# A minibinder interface with a RecA family domain

The target is a eukaryotic RecA family profile 1 domain-containing protein.

Target sequence: MSISEVYGEFRCGKTQLSHTMSVIAQLPKDMGGAEGKAAYIDTEGTFRPERIAQIAERFGVDPDSTLENISYARALNSEHQLELLNTLAKEFASGEYRLLIIDSIMNCFRVDYCGRGELADRQQKLNQFLMKLAHMAEGM

Starting binder sequence: SNYPRLIILLQLDEEFADLLREPDRIVQLDPAPPDSPDAAYIEVRDGEIRVRVRGRTFRAELIGNALIIYIPPN

Here is the predicted structure of the unmutated complex.
Amino acid sequence: MSISEVYGEFRCGKTQLSHTMSVIAQLPKDMGGAEGKAAYIDTEGTFRPERIAQIAERFGVDPDSTLENISYARALNSEHQLELLNTLAKEFASGEYRLLIIDSIMNCFRVDYCGRGELADRQQKLNQFLMKLAHMAEGM
Amino acid sequence: SNYPRLIILLQLDEEFADLLREPDRIVQLDPAPPDSPDAAYIEVRDGEIRVRVRGRTFRAELIGNALIIYIPPN
């Protein structure tokens, strides 16, 4: 099952999509999942474990196991966001993870560079982060 | 391999997501030449999104304001 097929079933807000994908990534392949763990980097403070549990129950899977298989971290600033990605790279090398969520990628950069809110500066910081993601993918 | 090795979901702000909704668009993230190891851009061509970083190209989709990037097996 592709992300596009999942999206057609869950026409919801951005936070709900992030939570739903965290559960779906773990489902057995015959239920449309990827049988893998999820990592969730949260800059917004919007991660809700009770929401994960509700979604897991709707799919008929164990809520506690589902929560245990989501590696959650709250990113405090743009530097911390990069540090969290470097830390996660070690865990991703095992091949157990199938999903990385960053919600949201730009917020810490907007806050850290608010006096210079030009789109070009934020795009340059996004590039730095995407290059780290590509490096992580090469090591997997 | 029915599944990508990793799916990356990036929630974007609305300004940036709107650029990726255009059917033909290049968003230059690094002005380096395309063959440079520093080259980075997001290309939308005929509505299809691709992310180019360090000489590699990854397929992507935009769902709402979420950019979904597919990392294939080696």

All structures and outcomes here are computed rather than measured, and each change in binding reflects how a prediction rates that variant's interface.

## The target helix from Gln123 to Glu138

The first candidate puts threonine in place of the binder's Ala40, and the predicted effect is strongly positive. Alanine only grazes target Asn127, whereas threonine rests against target Met131. Its branched side chain, bearing a methyl and a hydroxyl, may better suit this partly polar helix face. This becomes the parent sequence.

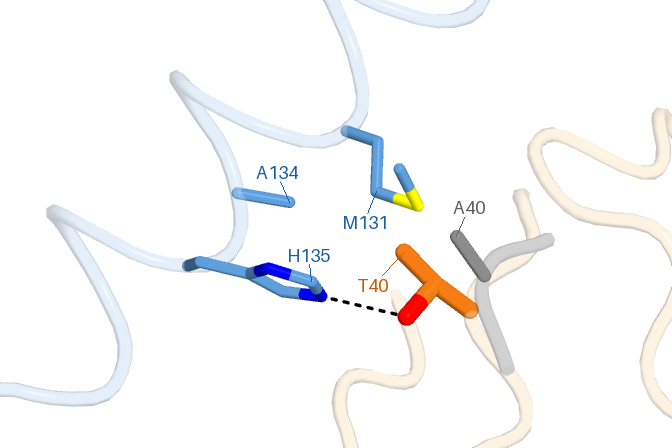
Threonine (orange) in place of binder Ala40 (gray), with target Met131, Ala134 and His135 (blue). The close-ups each come from a single predicted structure, whose polar contacts are dashed; the description keeps to bonds found in a majority of the models.

Alanine in place of binder Val51, with leucine in place of Arg56, ranks far lower. Valine's light touch on target Ala134 disappears, as do arginine's packing and backbone hydrogen bond at target Glu138, and the binder shifts. Leucine cannot make that side-chain bond, but either change could be responsible. The parent sequence stays.

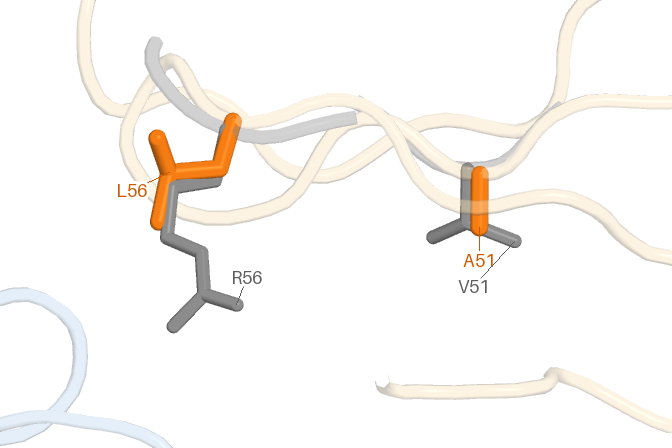
Leucine in place of binder Arg56 and alanine in place of Val51, with the old binder overlaid on the new pose.

Asparagine in place of binder Asp30 and tyrosine in place of Phe58 are together predicted to be helpful. Position 30 trades packing on target Met131 for a faint contact with Asn127, while position 58 leaves target Ala137 and Glu138 and just brushes Ala134. These sparser contacts do not explain the gain. Both changes are carried forward.

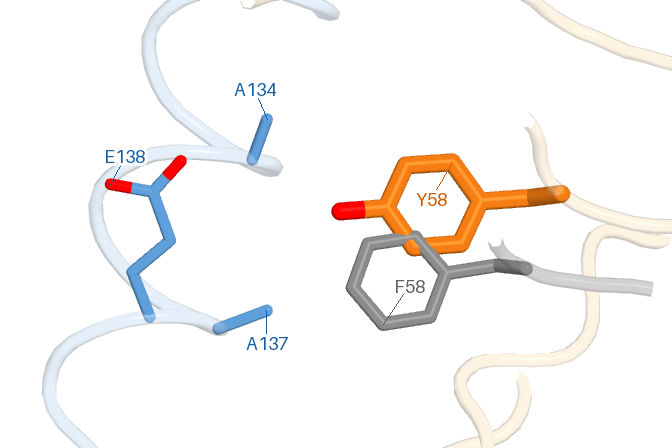
Tyrosine in place of binder Phe58, with target Ala134, Ala137 and Glu138.

Tyrosine in place of binder Gln28 is predicted to be harmless but brings no gain, and is not kept. Both residues hardly reach target Gln123, so the ring seems to find little to bind.

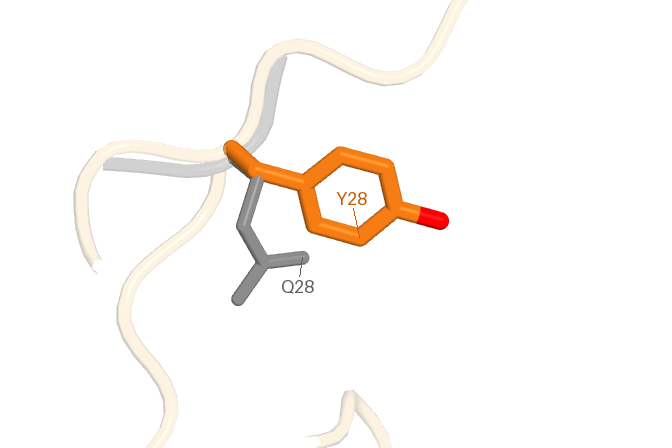
Tyrosine in place of binder Gln28.

With tyrosine in place of binder Arg56, the ranking is about level. In the current parent sequence, arginine no longer holds a lasting target contact. Tyrosine lies against target Glu138, but this apparently adds little, and arginine stays.

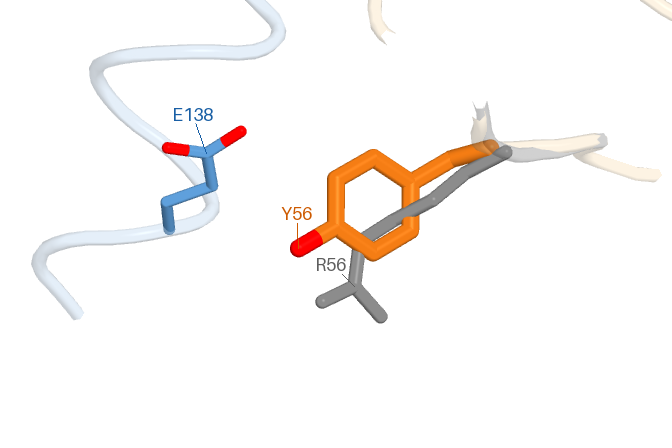
Tyrosine in place of binder Arg56, with target Glu138.

## The paired strands and their surroundings

The next candidate, with valine in place of both Ile7 and Ile8 and alanine in place of Val53 in the binder, is superior by the score. Val7 keeps the backbone hydrogen bonds to target Arg98 and Leu100 and the packing on Leu99, but gives up Ile3. Val8 adds target Leu100 to its contact with Leu133. Ala53 retains target Leu130 while releasing Met131 and Ala134. Smaller side chains may let the binder settle more snugly, though no single change can be credited. All three enter the parent sequence.

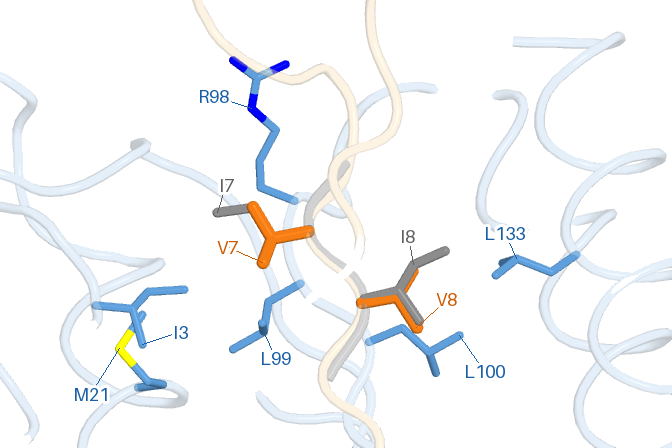
Valine in place of binder Ile7 and Ile8, with target Ile3, Met21, Arg98, Leu99, Leu100 and Leu133.

Histidine in place of binder Pro4, arginine in place of Phe16 and serine in place of Thr40 rank far lower, and no reliable bound arrangement emerges. In the parent sequence, Pro4 only skims target Arg98, but Phe16 covers target Met106 and Leu126, and Thr40 now hydrogen-bonds to target Asn127 and packs against Leu130. A charge on a nonpolar patch and the loss of threonine's methyl are both plausible causes. None is kept.

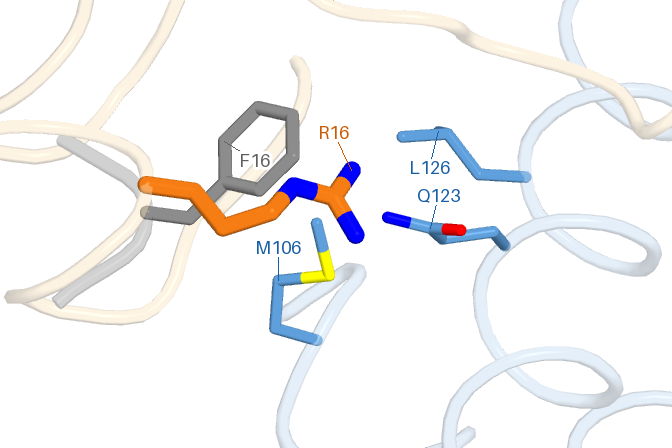
Arginine in place of binder Phe16, overlaid on the earlier pose, with target Met106, Gln123 and Leu126.

Glutamine in place of binder Arg5, together with tyrosine in place of Leu10, is predicted to destabilize the complex greatly. Arg5 had hydrogen-bonded to the backbone of target Phe92 and Tyr97, and Leu10 had nestled against target Ile102 and Phe129. The binder now docks differently, with Gln5 pairing with target Ile105 and Tyr10 lying near target Met21. Lost anchoring or an oversized ring could be responsible, and the pair is dropped.

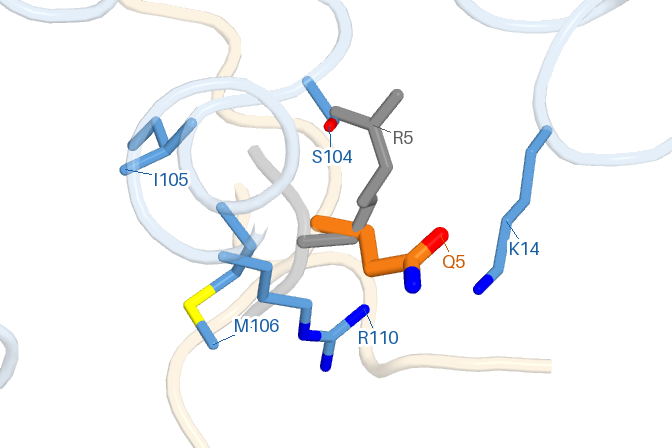
Glutamine in place of binder Arg5, with the old binder overlaid on the new pose and target Lys14, Ser104, Ile105, Met106 and Arg110.

The predicted effect is neutral for isoleucine in place of binder Phe16, proline in place of Gln28 and arginine in place of Asp38. Isoleucine keeps target Met106 and exchanges Leu126 for Leu119, suggesting that another nonpolar side chain can serve here. Position 28 remains marginal and position 38 makes no persistent target contact. The parent sequence stands.

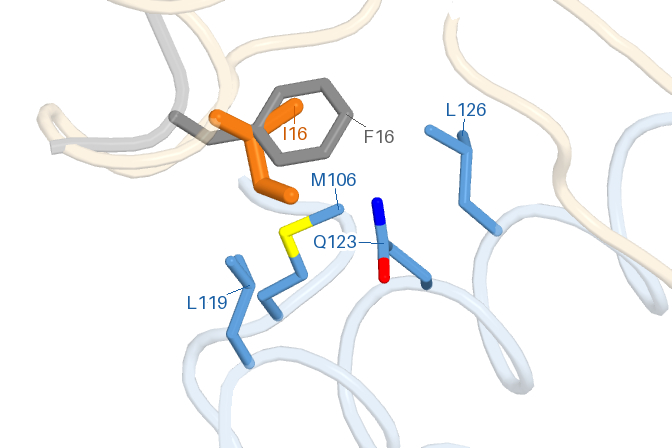
Isoleucine in place of binder Phe16, with target Met106, Leu119, Gln123 and Leu126.

Glutamine in place of binder Leu9 and alanine in place of Gly64 rank alongside the parent sequence and are not adopted. Glutamine preserves the strand pairing and leucine's packing on target Leu17 and Ile101, and adds hydrogen bonds to target Tyr7 and Ser18. These may offset the cost of burying an amide. Position 64 touches the target only lightly either way.

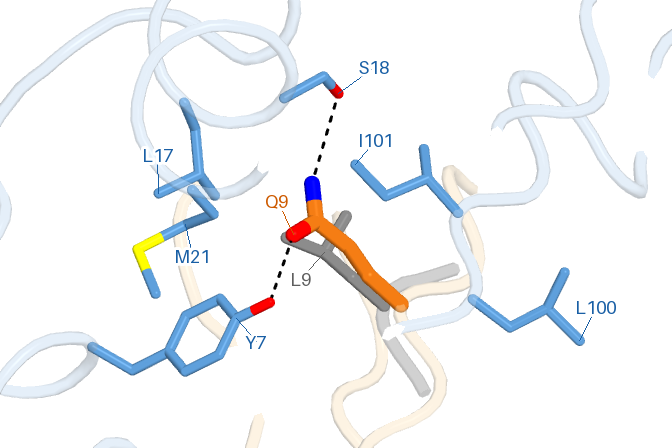
Glutamine in place of binder Leu9, with target Tyr7, Leu17, Ser18, Met21, Leu100 and Ile101.

Glutamine in place of binder Phe16, on its own, is predicted to be very harmful. Contact with target Met106 and Leu126 is lost, and the binder moves so that glutamine meets target Lys29 and Gly33. Given the tolerance for isoleucine, this site appears to need nonpolar character more than a ring. Phenylalanine stays.

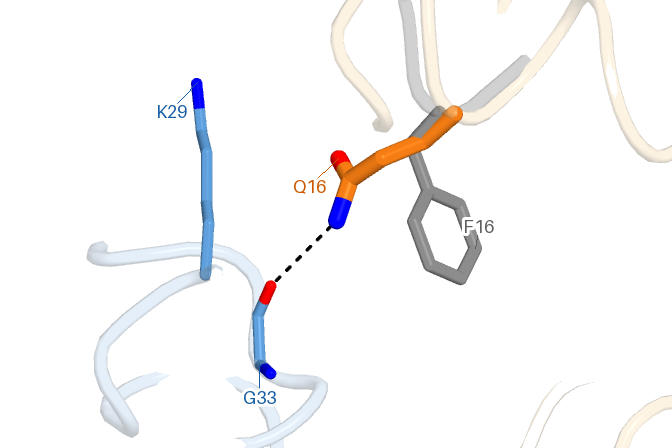
Glutamine in place of binder Phe16, with the old binder overlaid on the new pose and target Lys29 and Gly33.

A candidate with isoleucine in place of binder Val8 and lysine in place of Gln11 is far inferior by the score. Gln11 had hydrogen-bonded to target Ser18 and the Lys14 backbone while pairing with Ile102 and Ile105. In the shifted complex, lysine finds no stable partner, and Ile8 loses target Leu133 and scarcely meets Leu100. Repulsion from target Lys14 may contribute, although the changes cannot be separated. Both are discarded.

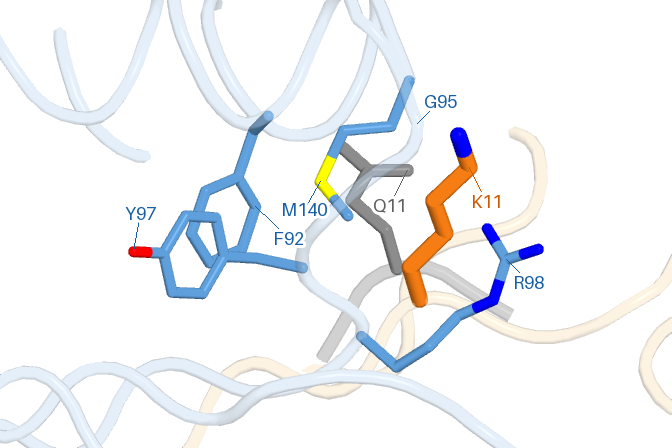
Lysine in place of binder Gln11, with the old binder overlaid on the new pose and target Phe92, Gly95, Tyr97, Arg98 and Met140.

## Where the target's helices meet its strand

Glycine in place of binder Asp13 and isoleucine in place of Leu29 leave the ranking essentially unchanged. Position 13 loosens its contact with target Met106, while isoleucine loses target Gln123 but keeps Leu126 and Asn127. A similar aliphatic group seems sufficient at position 29. The parent sequence is retained.

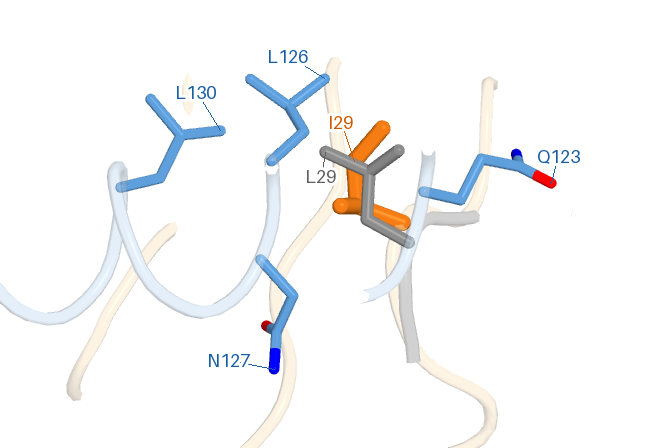
Isoleucine in place of binder Leu29, with target Gln123, Leu126, Asn127 and Leu130.

Phenylalanine in place of binder Val7, with tryptophan in place of both Ala53 and Ile69, has a strongly negative predicted effect. Phe7 still pairs with the target strand but trades Leu99 for Ile3. Trp53 moves from target Leu130 to Ala134 and Glu138, and Trp69 presses on target Leu130 and Leu133, which isoleucine only grazed. Binder Val8, Leu10 and Leu29 all lose some packing, suggesting that the rings crowd the interface. The candidate is set aside.

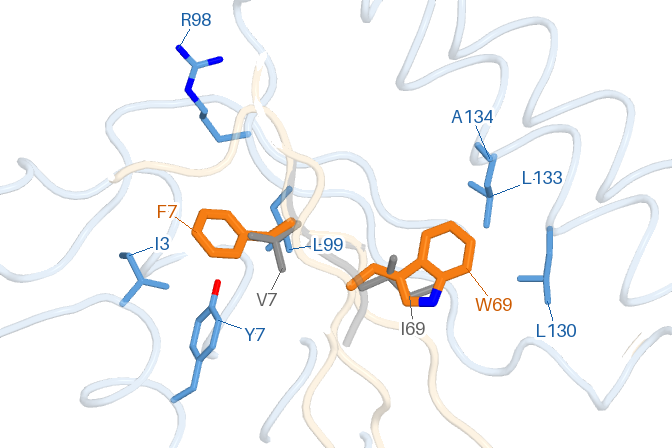
Phenylalanine in place of binder Val7 and tryptophan in place of Ile69, with target Ile3, Tyr7, Arg98, Leu99, Leu130, Leu133 and Ala134.

Isoleucine in place of binder Phe16, now with arginine in place of both Gln28 and Glu48, is predicted to be harmless. Neither arginine engages the target consistently. Isoleucine gives up target Met106 and Leu126 and merely brushes Leu119, so the contacts do not explain the tolerance. With no gain, the parent sequence stays.

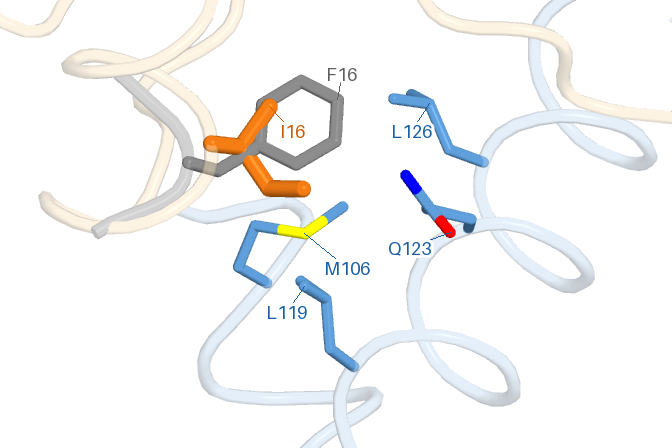
Isoleucine in place of binder Phe16, with target Met106, Leu119, Gln123 and Leu126.

Isoleucine in place of binder Thr40 ranks far lower. It still packs on target Leu130 but cannot hydrogen-bond to Asn127, and binder Val8 loses target Leu100 and Leu133. Since alanine also does much worse, the site seems to favor threonine's combination of modest bulk and a hydroxyl. Threonine remains.

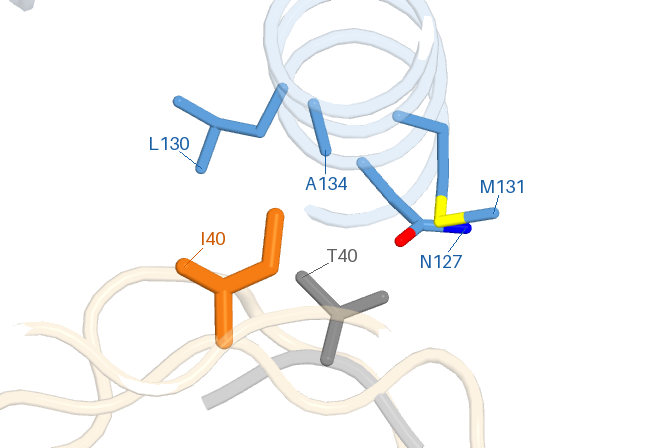
Isoleucine in place of binder Thr40, with target Asn127, Leu130, Met131 and Ala134.

Isoleucine in place of binder Val8, phenylalanine in place of Gln11 and glutamate in place of Tyr58 are predicted to destabilize the complex severely. Ile8 keeps valine's partners. Phe11 preserves the strand pairing but forfeits the hydrogen bonds to target Lys14 and Ser18. Glu58 abandons target Ala134 and Ala137, perhaps repelled by nearby Glu138. Either loss could matter, and none of the changes is kept.

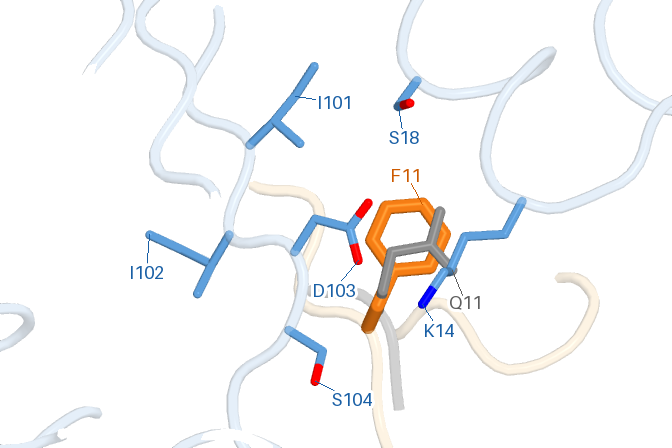
Phenylalanine in place of binder Gln11, with target Lys14, Ser18, Ile101, Ile102, Asp103 and Ser104.

Histidine in place of binder Leu29, methionine in place of Tyr58 and leucine in place of Ile71 give a candidate that is inferior by the score. Histidine loses target Gln123 and Leu126 and hardly meets Asn127. Methionine retains only a trace of contact with target Ala134, while Leu71 still holds target Ala137. Thinner coverage of the helix probably explains the decline, and the parent sequence stays.

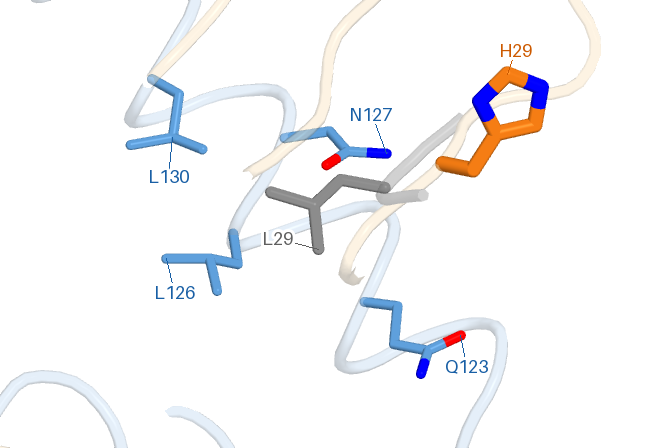
Histidine in place of binder Leu29, with target Gln123, Leu126, Asn127 and Leu130.

## What the target asks of a binder

The best design carries Val7, Val8, Asn30, Thr40, Ala53 and Tyr58. It ranks far above the start, with a confidently predicted interface.

Final binder sequence: SNYPRLVVLLQLDEEFADLLREPDRIVQLNPAPPDSPDATYIEVRDGEIRVRARGRTYRAELIGNALIIYIPPN

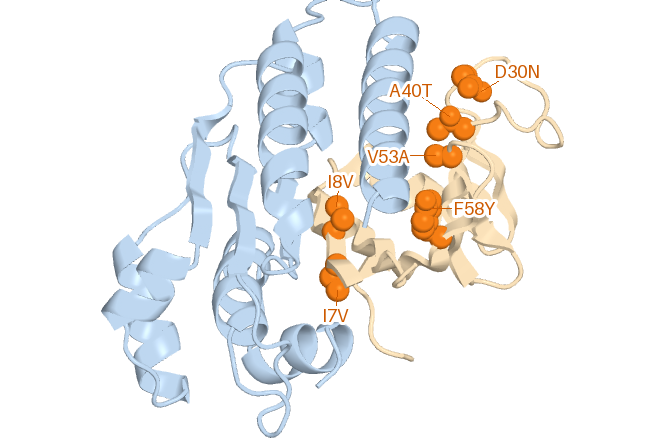
The final complex, with the target pale blue, the binder pale orange and side chains that differ from the start as orange spheres.

The predictions favor a binder strand that pairs with the target's backbone from Arg98 to Ile105. Binder Arg5 and Gln11 secure its ends with side-chain hydrogen bonds, and compact aliphatic residues at positions 7, 8 and 10 fill in between. Evidence for these preferences comes from combined changes.

The clearest predicted preferences are threonine at binder position 40, facing target Asn127 and Leu130, and a nonpolar residue at 16, near target Met106. Along the target helix, the better designs have an aliphatic residue at binder position 29, a small one at 53 and a ring at 58. Binder positions 28, 38 and 48 appear permissive, and position 9 accepts a glutamine that finds hydrogen-bond partners.

The predictions argue against a polar residue at binder position 16, losing the hydrogen bonding at 11 or 40, and crowding the strand and helix contacts with large rings.